Interviewer: A phenylalanine on a loop, beside a largely hydrophobic helical stretch, marks this site on the Myelin P2 protein-like target from Ascidiacea.

The target sequence is: MASPLFGKWKLEKSDNFDNYMKAVGVNIALRKMGAVVSSTSEISDVGGNKLRINTQSTFKSADVTFPLGEEFEEHTMDGRVTKTTIVWEGNDKLHQVQKWNDGKRICTLDWIYVDGGMDLRLECDGVVCVRHHSKC

The starting minibinder, 63 residues long, is: MSLFARLLFQARGAKSREELADRVDDFVEENFGELFKEHGISEEEIEEVKKGFFEIAEKRKKQ

The two are predicted to dock like this:
Amino acid sequence: MASPLFGKWKLEKSDNFDNYMKAVGVNIALRKMGAVVSSTSEISDVGGNKLRINTQSTFKSADVTFPLGEEFEEHTMDGRVTKTTIVWEGNDKLHQVQKWNDGKRICTLDWIYVDGGMDLRLECDGVVCVRHHSKC
Amino acid sequence: MSLFARLLFQARGAKSREELADRVDDFVEENFGELFKEHGISEEEIEEVKKGFFEIAEKRKKQ
């Protein structure tokens, strides 16, 4: 499946990220690090109805290969273990749902192609954060 | 190896809580001190960050 989301994206700016992290329950040390480190995310098709999202930073990194539409166990950069699903919505948006605490806690991450860039929209408990990326 | 992984690796060698705290403090200052100051993070906030990393490292050491 062709998608403008495939490629490498550099994080440029975050709106409301600290409040989102607080809503998730992220430790203050990891929140402050998240506020100051730069990162890149590479999204690629690896065949077999699987994608790879490889996020690199000087502090913490995550390299996840997952089956589309099938629940998998995700070890998040902030230390949660979640039951996660990721699906396409059209060819320009990935919709990711993370559930933990026996499904009592939920957050969503939308990876959205927009105007030549990529926005990562995060939501937890009504708190919305947008992290803006440029193609690199 | 990420800086977070390096922190956890160095913490595993600490022989006491006091040594663990010293290692965490040194790691934070050495690797992030200037970055925190450039982003306007206060000395009081940096001390909270050190405590937070100490808690993470201590929990991982017991696992």

How do they meet?

Designer: The structures and binding effects here are all model predictions, not experimental findings. The binder's N-terminus hydrogen-bonds to the loop carrying that phenylalanine, target F59, while its second and third helices cover the target from N27 to V36.

Interviewer: Binder I41, in a loop, touches target K32, and I56, in helix 3, touches target N27 and L30. I only have budget for improvements. Does I41→L + I56→V qualify?

Designer: It doesn't; predicted binding drops sharply, and no reliable pose emerges. Valine may be too short to reach target L30, but either edit could be responsible.

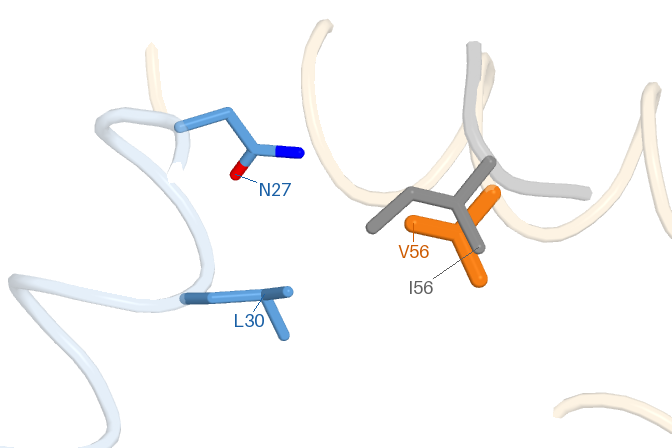
I56→V near target N27 and L30, with the old side chain gray, the new one orange and target residues blue. Only one of the repeated predictions is pictured each time, with dashes for its possible hydrogen bonds; the discussion ignores those that don't recur across predictions.

Interviewer: Binder S2, just before helix 1, hydrogen-bonds to the backbone of target F59. Is S2→T better, worse or the same?

Designer: Better than the start, by prediction, so it becomes the current lead. Threonine keeps the bond and also rests against target F59 and K60, probably thanks to its extra methyl group.

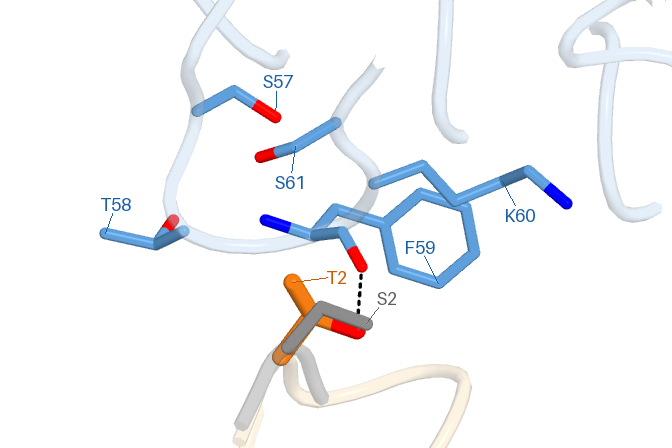
S2→T beside target T58, F59 and K60.

Interviewer: Binder T2 and L3 hold that target loop, while V49 in helix 3 meets target A29 and K32. Can T2→S + L3→F + V49→F out-bind the current lead?

Designer: No, it is predicted to fall far short, with no dependable placement. Two new rings may crowd the interface, and the helpful methyl is gone too.

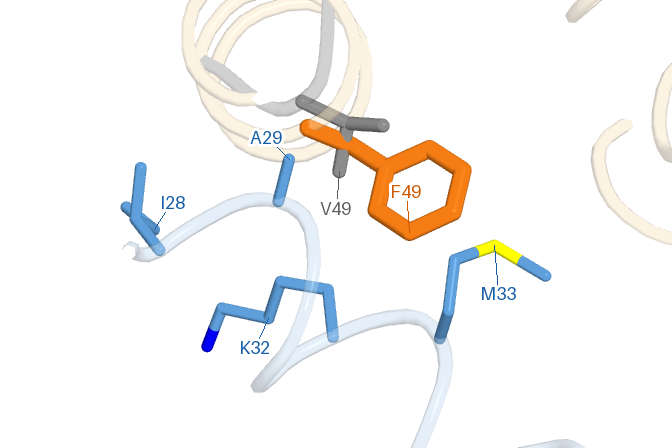
V49→F near target A29, K32 and M33.

Interviewer: Does V49→T alone, at that same contact with target A29 and K32, leave the target bound more firmly?

Designer: No, much less firmly in the model. Threonine keeps target A29 but loses K32, and binder L3 and F32 come off target F59. Since threonine resembles valine in shape, the likely cost is a hydroxyl in a nonpolar spot.

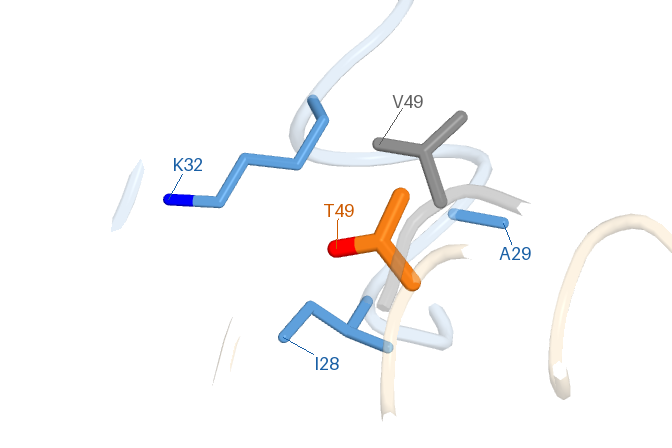
V49→T with target I28, A29 and K32.

Interviewer: Binder F36, in helix 2, lies against target M33. Does F36→W qualify as an improvement?

Designer: It doesn't; computed binding falls steeply. Tryptophan only grazes target K32, and binder F32 and F53 both lose target F59. The larger ring seems to shift the whole fit.

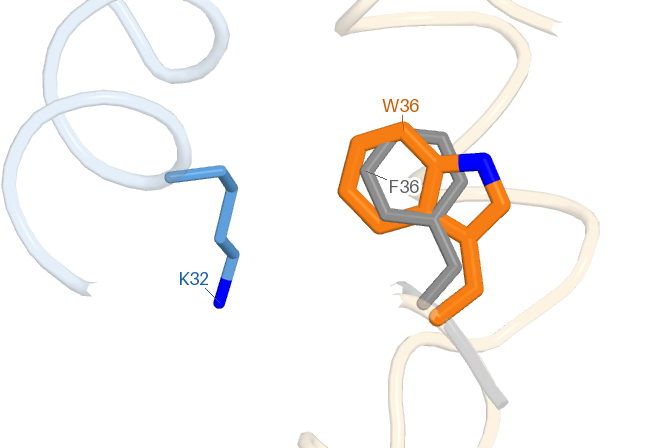
F36→W beside target K32.

Interviewer: L35→I + F36→Y changes that ring over target M33 and its neighbour, which touches target V36. Better, worse or the same?

Designer: Far worse, as modelled. Isoleucine keeps target V36, but tyrosine trades M33 for K32, and the same two contacts with F59 disappear. The resemblance to tryptophan points toward the tyrosine, without isolating it.

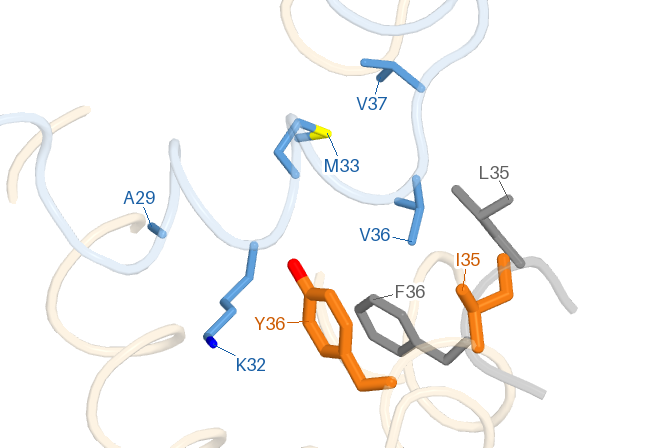
L35→I + F36→Y near target K32, M33 and V36.

Interviewer: Binder F32, in helix 2, bridges target M33 and F59, and E48, in helix 3, touches target I28. Can F32→W + E48→I out-bind the current lead?

Designer: No, it falls well short in the prediction, which finds no convincing pose. Tryptophan may overfill the bridging position, though the two edits can't be separated.

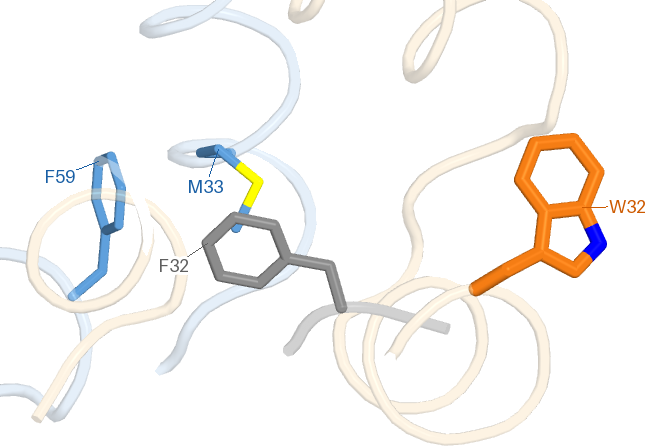
F32→W with target M33 and F59.

Interviewer: In helix 3, binder G52 skims target N27, I28 and A29, and I56 meets N27 and L30. Does G52→E + I56→P hold the target more firmly?

Designer: No, the expected hold is far weaker. Glutamate settles against all three of its target neighbours, but proline makes no lasting contact. Lacking a backbone NH, it may also distort the helix.

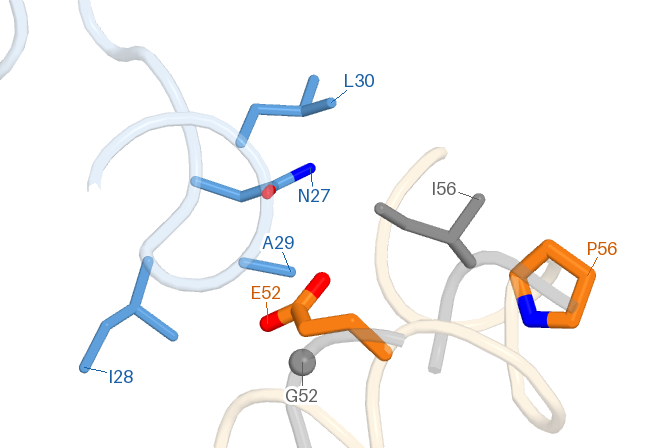
G52→E + I56→P along target N27 to L30.

Interviewer: Is F32→Y, at the bridge between target M33 and F59, better, worse or the same?

Designer: Worse, by prediction. Tyrosine keeps both contacts, but binder L3 loses target F59. The added hydroxyl may disturb the packing nearby.

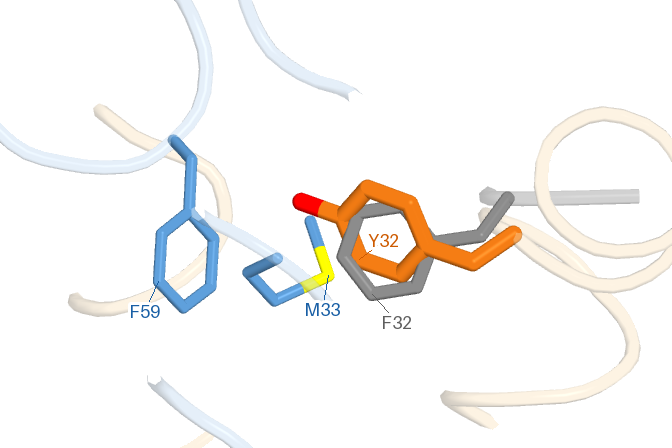
F32→Y with target M33 and F59.

Interviewer: Binder T2 touches target F59 and K60, and E45 in helix 3 forms a salt bridge with target K32. Does T2→Q + E45→K earn a place in my budget?

Designer: It doesn't; modelled binding goes far down, and the pose is uncertain. Lysine would put like charges together, and flexible glutamine may fit the loop poorly. Either could contribute.

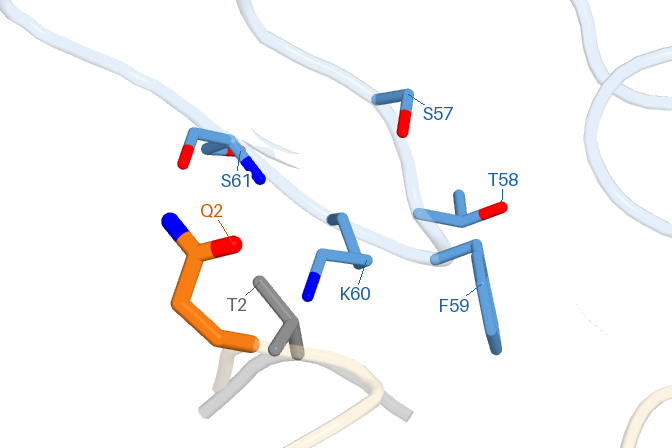
T2→Q beside target T58, F59 and K60.

Interviewer: Binder F4, in helix 1, contacts target L30, F59 and K60, while I41 now just brushes target V36. Can F4→Y + I41→L out-bind the current lead?

Designer: Yes, it is predicted to, and both edits carry forward. Tyrosine keeps those contacts and the backbone hydrogen bond to target F59, while leucine reaches target K32, perhaps along its hydrocarbon stem. Neither earns sole credit, but the result casts suspicion on I56→V in the first mutant.

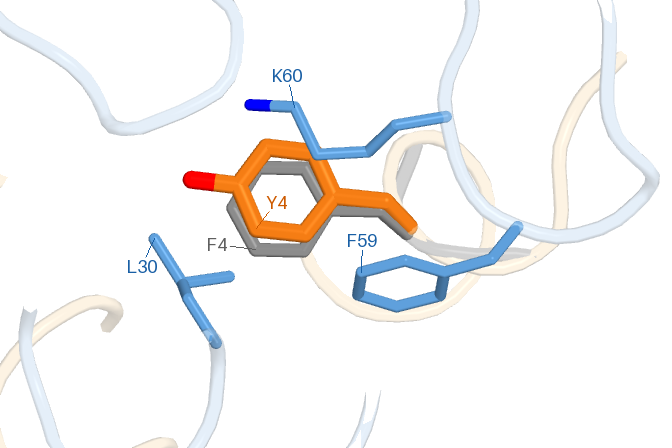
F4→Y among target L30, F59 and K60.

Interviewer: Y4→L + H39→Y replaces that tyrosine and a helix 2 histidine resting on target V36. Is the target bound more firmly?

Designer: No, far less firmly by prediction, with no trustworthy pose. Leucine may miss the ring's broad contact, or tyrosine may be too large at binder position 39.

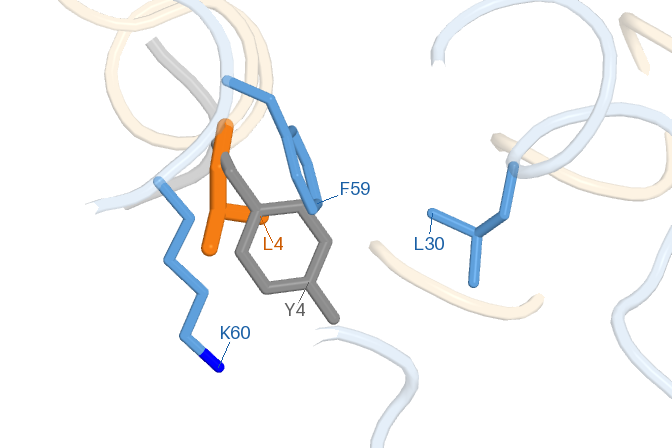
Y4→L among target L30, F59 and K60.

Interviewer: Binder Y4 sits by target F59, F36 covers target M33 and V36, and G52's backbone hydrogen-bonds to target N27. Does Y4→M + F36→I + G52→L qualify?

Designer: It doesn't; expected binding plunges, and the mutant can't be placed reliably. Losing two rings and adding bulk at a close approach are all plausible causes.

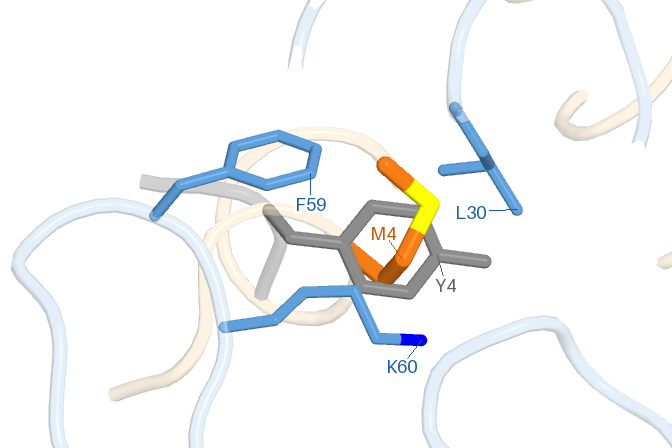
Y4→M among target L30, F59 and K60.

Interviewer: F36→H + E45→D alters the ring over target M33 and V36 and the salt bridge to target K32. Better, worse or the same?

Designer: Much worse, as computed. Histidine finds no stable contact, and aspartate loses the bridge, merely brushing target I28. Histidine is probably too polar for this patch, and aspartate may be too short.

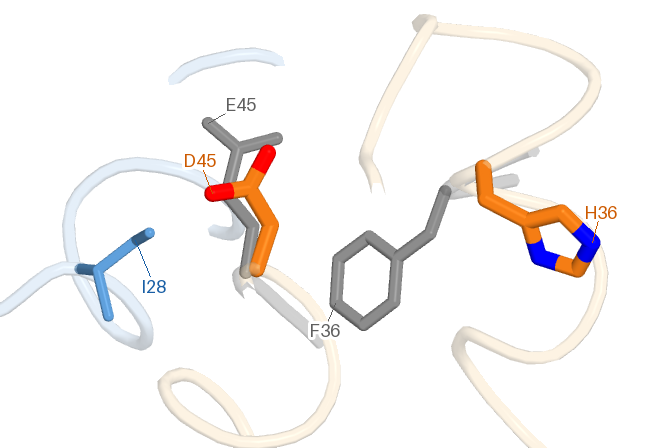
F36→H + E45→D with target I28.

Interviewer: Binder F32 spans target M33 and F59, and V49 meets target A29 and K32. Can F32→G + V49→L out-bind the current lead?

Designer: No, it falls far short in the model. Leucine retains valine's partners, whereas glycine loses both of the ring's. That suggests the missing ring matters more, and glycine may also loosen helix 2.

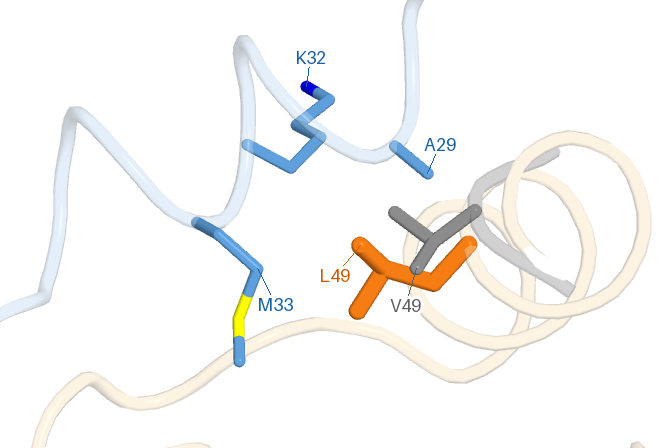
V49→L near target A29, K32 and M33.

Interviewer: Binder E48 leans on target I28, and G52 bonds to target N27. Does E48→L + G52→I give a firmer hold?

Designer: No, a far weaker one is predicted, without a credible pose. A branched side chain replacing glycine could push helix 3 away, though the leucine may share the blame.

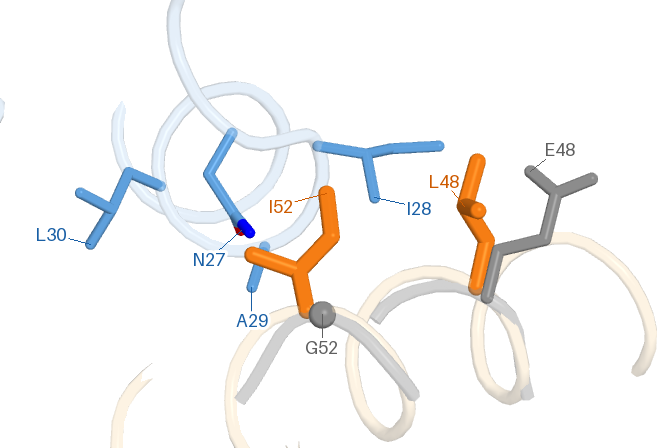
E48→L + G52→I along target N27 to L30.

Interviewer: Binder R17 and R23, in helix 2, make no consistent target contact, while F53 in helix 3 touches target A29, M33 and F59. Does R17→L + R23→V + F53→L qualify?

Designer: It qualifies; predicted binding goes up, making this the current lead. Binder L53 keeps target A29 and M33, and binder F27 now reaches F59. Binder F32 gains target V36 and V37, although Y4 loses target L30. The smaller leucine may let helix 2 settle closer, but the arginine replacements could also contribute indirectly.

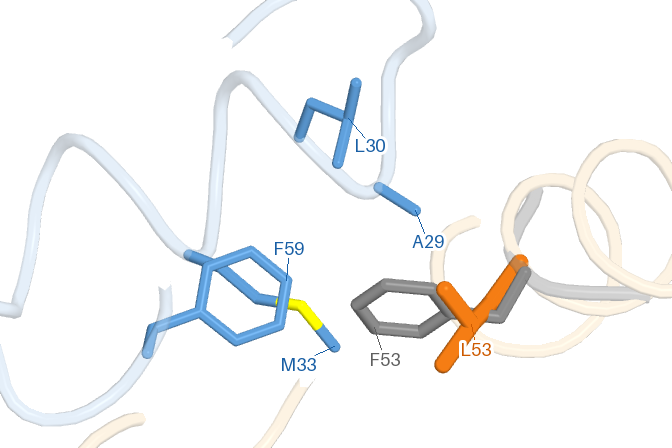
F53→L near target A29, M33 and F59.

Interviewer: E48→A shortens the side chain against target I28. Better, worse or the same?

Designer: About the same, as modelled, so the glutamate stays. Alanine hardly reaches target I28, suggesting that this contact adds little.

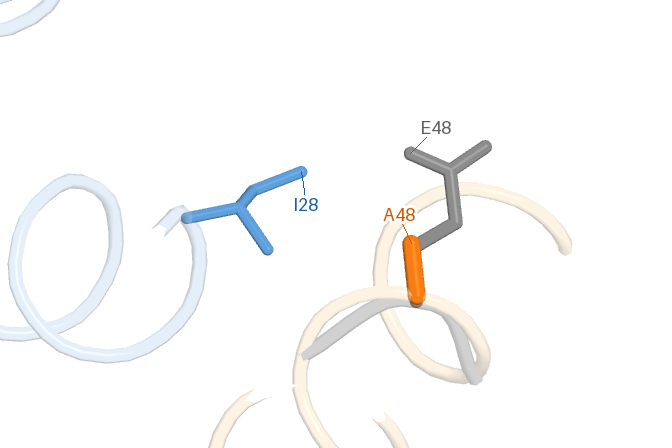
E48→A beside target I28.

Interviewer: Which design is best overall?

Designer: The one carrying S2→T + F4→Y + R17→L + R23→V + I41→L + F53→L. It is predicted to bind far better than the start, with a confidently modelled interface.

Its sequence is: MTLYARLLFQARGAKSLEELADVVDDFVEENFGELFKEHGLSEEEIEEVKKGLFEIAEKRKKQ

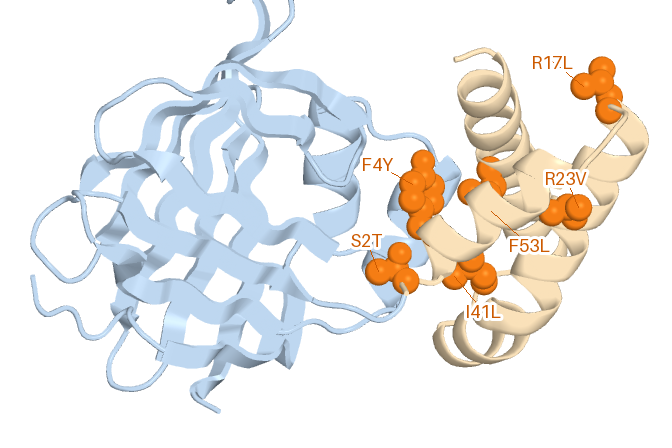
The whole final complex, with the target pale blue, the binder pale orange and side chains that differ from the start as orange spheres.

Interviewer: What does this target want from a binder?

Designer: At the target's F59 loop, the predictions favor backbone hydrogen bonds from the binder's N-terminus, with threonine at position 2, leucine at 3 and probably an aromatic ring at 4. Over target M33 and V36, they favor plain phenylalanines at binder positions 32 and 36. Along target N27 to K32, they favor the binder's aliphatic L41, V49, L53 and I56, with glycine at 52, although most of those were only changed in combination. Binder position 48 tolerates alanine.

They disfavor a hydroxyl at binder position 32 or 49 and tryptophan at 36. Less certainly, because those edits came with others, they argue against bulk at 52, proline at 56, and shortening E45 or reversing its charge.